Minibinder design against a Streptomyces phosphatase

Target, a Streptomyces phosphatase or possibly one domain of it: MIDPERTVAALDAFADRLASVAQRGAPVLLGTGHPHRLLGFYAELADALSAAGCEVLTPAQGHCVDITTRFGLRTHHLDYVRGVAVVREADAERAGCATGAHTHSPLPIRVALDAAAEAGGPLPELVIGDHGWVCGAGQLGFEAIGLADTDDPALFVGEAEGIVSVAVPVDDAVRSAYYRPLTRYVLNRACLSQ

Starting binder, 88 residues: SLERDKFTAILMLIFNSFYNEEVKDLDISEEEKELKAMKFLLKKVKNDKEKYKKSKKLKGSGEFKEFKSYFMNSDDEELKKIFKEIFG

Modelled complex:
Amino acid sequence: MIDPERTVAALDAFADRLASVAQRGAPVLLGTGHPHRLLGFYAELADALSAAGCEVLTPAQGHCVDITTRFGLRTHHLDYVRGVAVVREADAERAGCATGAHTHSPLPIRVALDAAAEAGGPLPELVIGDHGWVCGAGQLGFEAIGLADTDDPALFVGEAEGIVSVAVPVDDAVRSAYYRPLTRYVLNRACLSQ
Amino acid sequence: SLERDKFTAILMLIFNSFYNEEVKDLDISEEEKELKAMKFLLKKVKNDKEKYKKSKKLKGSGEFKEFKSYFMNSDDEELKKIFKEIFG
């Protein structure tokens, strides 16, 4: 069971990093491996950061990413929904227009960052998300912050090792609407509420 | 206010923690799961008020009032229904 006050302290640190990039109008890159639950949280952040003058990057849109499924490796495509990276299986394009596949893979962030670098930038000053998106960005030396499921140690290990700047402990298996109070608090603290 | 949003976030974290640890795997409907988690949250909030009612921290009893207002003013119609069924 999480300690809510420790999660709020982590949300404060998370919000302070958003405020910092917003103040500079910096490039940011958002993505999620858990779009069914968390896309709305990140999309509202992307909207607010864009309104504040940040460039919300969408590198490698449409690029292939091979992701392990229970049927073996399957080709997915990197796509952006309201500025948030998701992956969609190639044969599921009709059914997946609003949501993407669940994944812990760091390959989507590697594809996105490789494409941004090959195009000559811009590169993100902050990478926002969860799972392999955040861990992969941190391993590549980018500043990365995210939500971390309390049952998945990867982001917390990354935070302890200094490769993830902020890991916010949450329960990531609840309905998407239940994250709205967290979104509202983060945006208010970051002075991004409108 | 920022303090209201923080308090509401704390209450939802408690709700989400109970849902995830005690409720999500039960063989009952989603509505029943939400009711169980809401009842736990409200019992916990009530118990904490009784436990600390003599301290200055209990002068934040407005936190429960703000939590109630959050649910009643939420644009999540399912949460409003659950809250109303418990408290009338």
């Amino acid at each position: 069971m999480i300690d809510p006050e420790r999660t709020v302290a982590a949300l404060d640190a998370f919000a302070d990093r958003l405020a910092s990039v917003a103040q500079r109008g910096a490039p940011v890159l958002l993505g999620t491996g858990h779009p069914h639950r968390l896309l709305g949280f990140y999309a509202e952040l992307a909207d607010a950061l864009s309104a504040a003058g940040c460039e919300v990057l969408t590198p490698a849109q449409g690029h292939c990413v091979d992701i392990t499924t229970r049927f073996g490796l399957r080709t997915h495509h990197l796509d952006y929904v309201r500025g948030v990276a998701v992956v969609r299986e190639a044969d599921a394009e009709r059914a997946g227009c609003a949501t993407g596949a669940h994944t812990h893979s760091p390959l989507p962030i590697r594809v996105a960052l490789d494409a941004a670098a090959e195009a000559g930038g811009p590169l993100p000053e902050l990478v926002i998300g969860d799972h392999g998106w955040v861990c992969g960005a941190g391993q590549l030396g980018f500043e990365a912050i995210g939500l971390a499921d309390t049952d998945d140690p990867a982001l917390f290990v990354g935070e302890a090792e200094g490769i993830v700047s902020v890991a916010v402990p949450v329960d990531d298996a609840v309905r998407s609407a239940y994250y709205r109070p967290l979104t509202r608090y983060v945006l208010n603290r970051a002075c991004l509420s409108q | 206010s920022l303090e209201r949003d923080k308090f509401t976030a704390i209450l939802m974290l408690i709700f989400n923690s109970f849902y995830n640890e005690e409720v999500k795997d039960l063989d009952i409907s989603e509505e029943e799961k939400e009711l169980k988690a809401m009842k736990f949250l409200l019992k916990k909030v009530k118990n904490d008020k009784e436990k600390y009612k003599k301290s200055k921290k209990l002068k934040g009893s407005g936190e429960f009032k703000e939590f109630k207002s959050y649910f009643m003013n939420s644009d999540d119609e399912e949460l409003k229904k659950i809250f109303k069924e418990i408290f009338g």

The target site combined the N-terminal residues M1 to V8 with a loop and helix running from V170 to R189. Binder helix 1 lay across both, with L13 against target I2, P4, T7 and L182, and E34 of binder helix 2 reached target R175 and Y178. All structures and binding effects described here were computed, not measured. Each mutant was compared with the parent sequence, the best design up to that point.

1. Y70F left predicted affinity about the same. Binder Y70, in helix 4, had rested on target P181, whereas phenylalanine kept no steady contact. Binder E63 gained a salt bridge to target R184, which may have offset the loss. The parent sequence was kept.

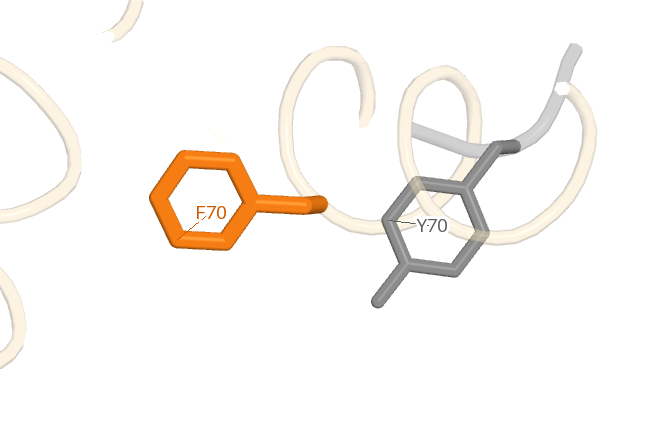
Y70F with the old binder laid onto the new pose, the old side chain gray and the new one orange; target residues, blue in the close-ups, are too distant to appear here. Only one of the repeated predictions is pictured each time, with dashes for its possible hydrogen bonds; some don't hold up in repeat predictions, and the text doesn't count them.

2. A37M was expected to hurt binding. Neither residue at this helix 2 position touched the target steadily, but nearby binder E34 lost its hydrogen bond and packing with target Y178. The bulkier methionine may have disturbed its neighbor, and it was not adopted.

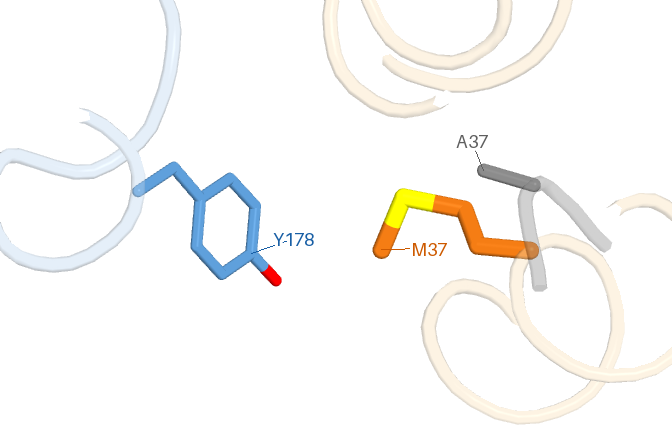
A37M beside target Y178.

3. N16T/S17W had little net effect on predicted binding. In helix 1, threonine touched target V174 as asparagine had, while tryptophan added target I2 to the contact with M1 but lacked the serine's backbone hydrogen bond to target D171. Binder K24 gained a salt bridge to target D151, and binder L13 and I14 left target P4. Gains and losses apparently balanced, and the parent sequence stayed.

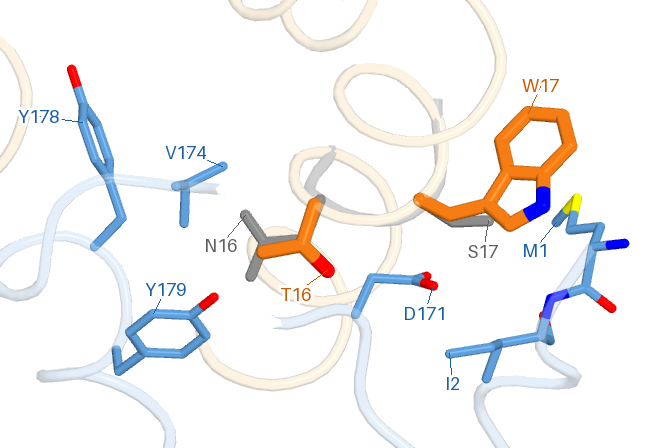
N16T/S17W with target M1, I2, D171, V174, Y178 and Y179.

4. With L13V/E21R, predicted affinity held roughly steady. The shorter valine kept target P4, T7 and L182 but no longer reached I2. Arginine gave up the glutamate's contacts with target M1 for a hydrogen bond to T150 and salt bridges to D151 and D171. A positive charge suits those acidic target residues, but the pair brought no net gain and was dropped.

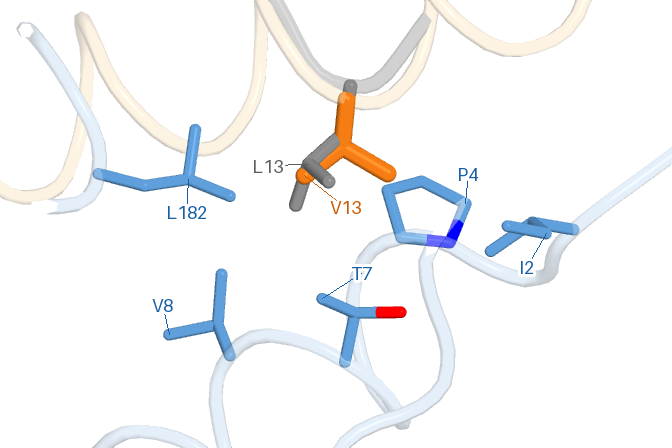
L13V among target I2, P4, T7, V8 and L182.

5. Y19W gave a better predicted binder. The tyrosine in helix 1 had touched only target V174, while tryptophan also lay against R175 and Y178. Its larger ring probably covered more of this target surface. The mutant became the parent sequence.

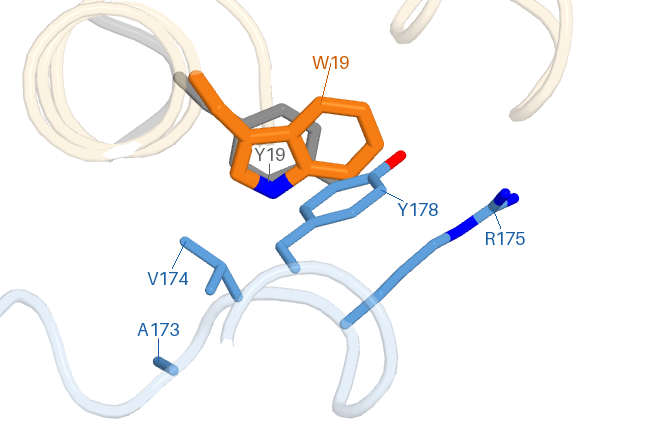
Y19W with target A173, V174, R175 and Y178.

6. For T8I/N20S, the predicted effect was positive. Binder position 8 stayed on target P181, and isoleucine plausibly suited the nonpolar proline ring better than threonine. Serine still touched target D171, without the asparagine's hydrogen bond. Neither helix 1 replacement was tested alone, so the credit could not be divided, and both were carried forward.

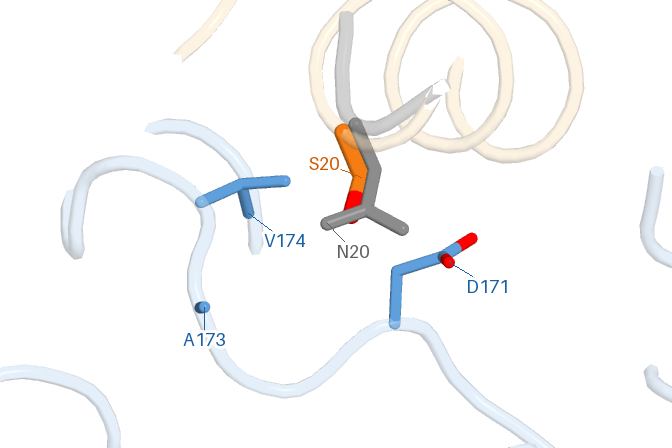
N20S near target D171, A173 and V174.

7. K6R made no appreciable difference to predicted affinity. The helix 1 lysine had lain against target V8 and Y185, and arginine, also positive, kept only Y185. The pose shifted, moving binder N16 from target V174 and Y178 to D171 and bringing binder M12 onto target Y179. Lysine was retained.

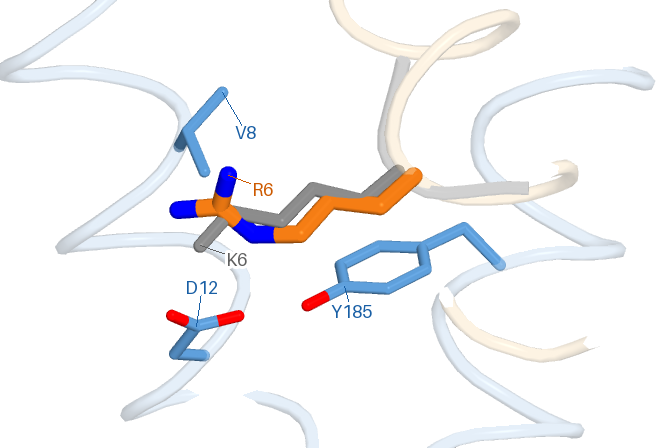
K6R with target V8, D12 and Y185.

8. Predicted affinity fell with E34M/E66T. Methionine still packed against target Y178, but could form neither the glutamate's hydrogen bond to it nor its salt bridge to R175. In helix 4, threonine only grazed target R184, with which E66 had paired. Binder E30 took up target R175, apparently too little to make up for two lost acidic side chains. Both glutamates were kept.

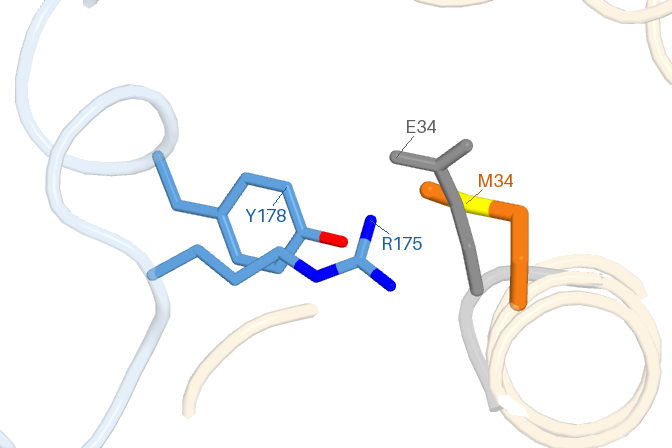
E34M beside target R175 and Y178.

9. N16I was expected to help binding. Asparagine had touched target V174 and hydrogen-bonded to the backbone of Y178, whereas isoleucine nestled among V170, D171, V174 and Y179. This largely nonpolar patch seemed to reward more hydrocarbon than asparagine or the earlier threonine offered. Binder F15 gained target V174, and binder W19 moved from target R175 and Y178 to A173, hydrogen-bonding to its backbone. N16I joined the parent sequence.

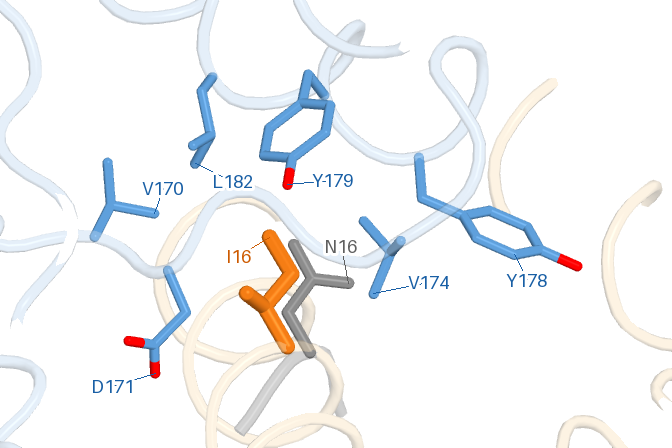
N16I among target V170, D171, V174, Y178, Y179 and L182.

10. E66S was a far poorer predicted binder. In this parent sequence, E66 packed against target R180 and formed a salt bridge with it. The short, neutral serine made no steady contact, and binder F15 lost target V174. Together with mutant 8, this suggested that the target's arginines favored a long acidic side chain here, so E66 stayed.

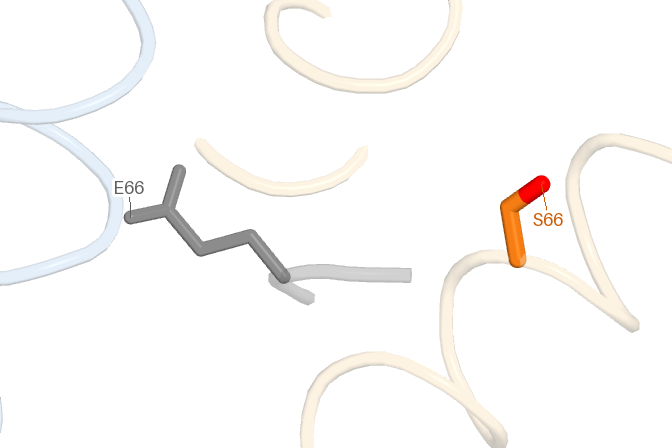
E66S with the old binder laid onto the new pose and no target residue near enough to draw.

11. With K6L, predicted affinity dropped sharply. Leucine touched target V8 and Y185 just as lysine had, so its own contacts did not explain the result. Binder I10, L13 and F15 lost target V8, P4 and V174, respectively, although binder S20 gained a hydrogen bond to target D171. Since arginine had been tolerated, positive charge at position 6 may have helped seat helix 1. The replacement was discarded.

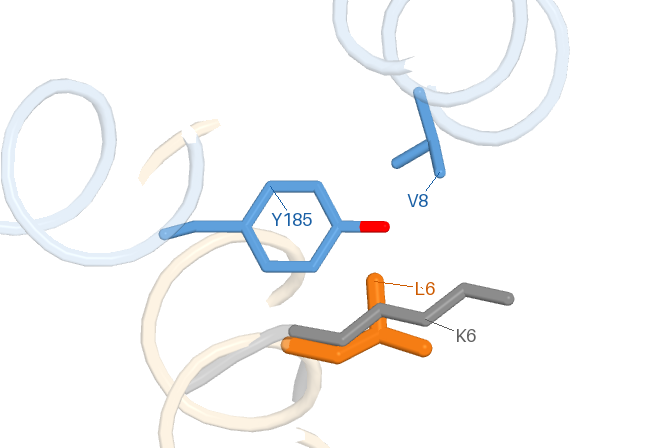
K6L against target V8 and Y185.

12. The predicted effect of S1V/E63R was strongly negative. The binder's first residue only brushed target N188, as serine or valine. E63 in helix 4 had lain against target R184, but arginine made no steady contact, and binder E66 lost its salt bridge to target R180. Repulsion between arginines was a plausible cause, though E63R was not tested alone. Neither replacement was kept.

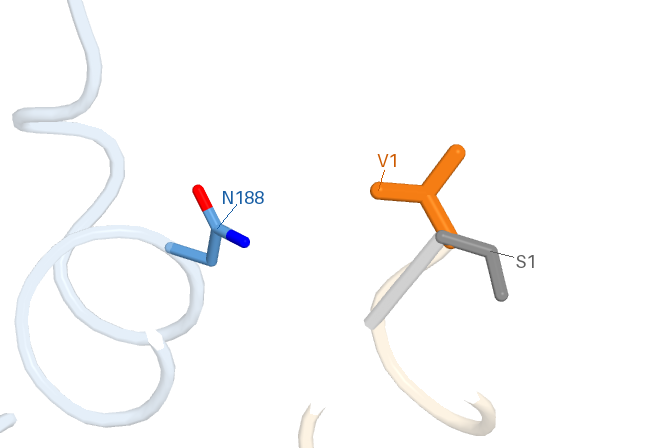
S1V next to target N188.

13. K6F/E34W was expected to hurt binding badly. Phenylalanine kept target V8 and Y185 but, like leucine, removed the positive charge. Tryptophan retained a hydrogen bond to target Y178, while losing the packing there and the salt bridge to R175. Either lost charge could have contributed, and the parent sequence was unchanged.

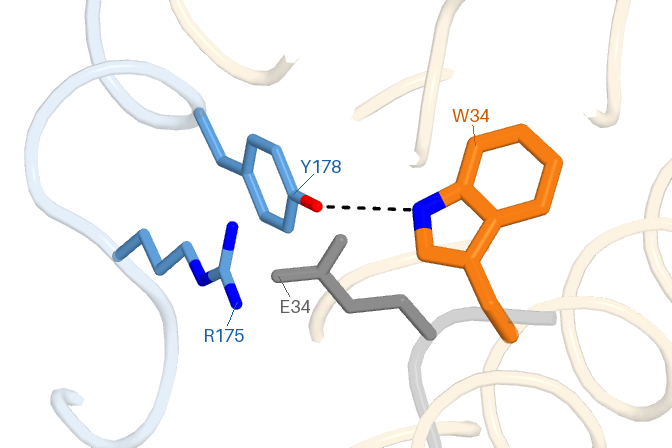
E34W beside target R175 and Y178.

14. I14P produced a steep fall in predicted affinity. Isoleucine had only skimmed target M1 and P4, and proline skimmed P4, so little direct contact was at stake. Proline lacks a backbone NH and probably distorted helix 1, consistent with binder F15 losing target V174 and binder K24 losing its salt bridge to target D151. Isoleucine stayed.

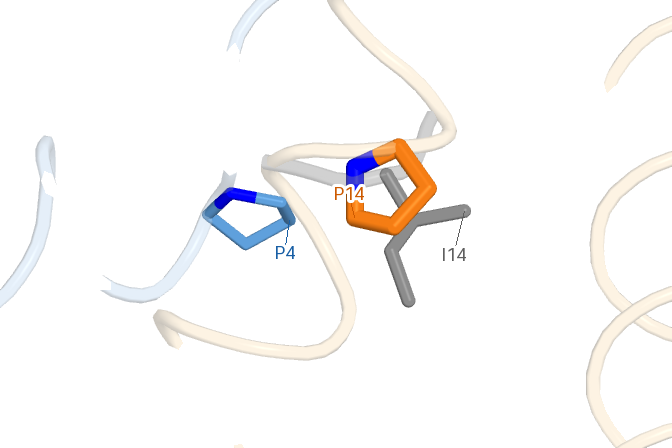
I14P near target P4.

15. L2V made a poorer predicted binder. At the start of helix 1, valine touched the same target residues as leucine: Y185, N188 and R189. The only contact lost was the distant one between binder F15 and target V174, so the cause was unclear. Valine's shorter reach or weaker helix preference may have mattered, and leucine was kept.

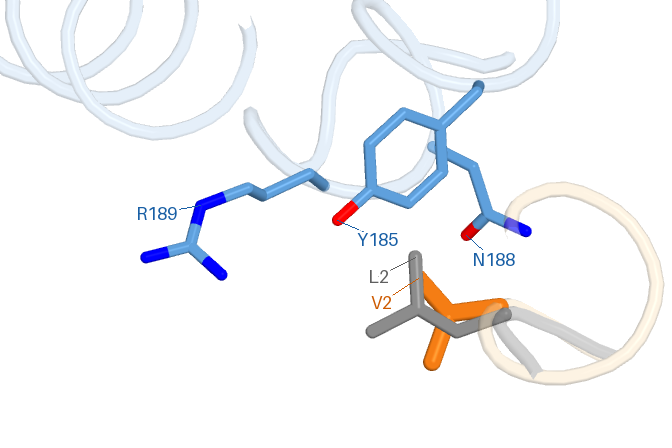
L2V with target Y185, N188 and R189.

The best design carried T8I/N16I/Y19W/N20S and was a far better predicted binder than the start, with a confidently modelled interface.

Final binder: SLERDKFIAILMLIFISFWSEEVKDLDISEEEKELKAMKFLLKKVKNDKEKYKKSKKLKGSGEFKEFKSYFMNSDDEELKKIFKEIFG

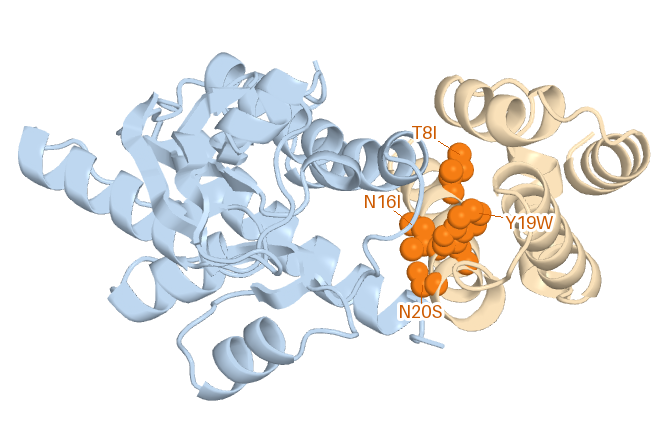
The final complex, target pale blue and binder pale orange, with side chains that differ from the start as orange spheres.

Against this target, the predictions favored an unbroken helix 1 with a largely nonpolar face. Binder I16 filled the patch around target V170, V174 and Y179, and the large ring of W19 covered target A173 and V174. Binder I8 and M12 lay on target P181, L13 on target P4, T7 and L182, and L2 on target Y185. The benefit of I8 was seen only together with the small S20 beside target D171.

Around that face, the predictions favored acidic binder residues opposite the target's arginines: E66 at R180 and, on evidence from double mutants, E34 at R175 and E63 at R184. Binder position 6 did best with lysine or arginine, despite its nonpolar and aromatic partners. They disfavored removing or reversing these charges, a proline within helix 1, methionine at the noncontacting position 37, and shortening L2 to valine.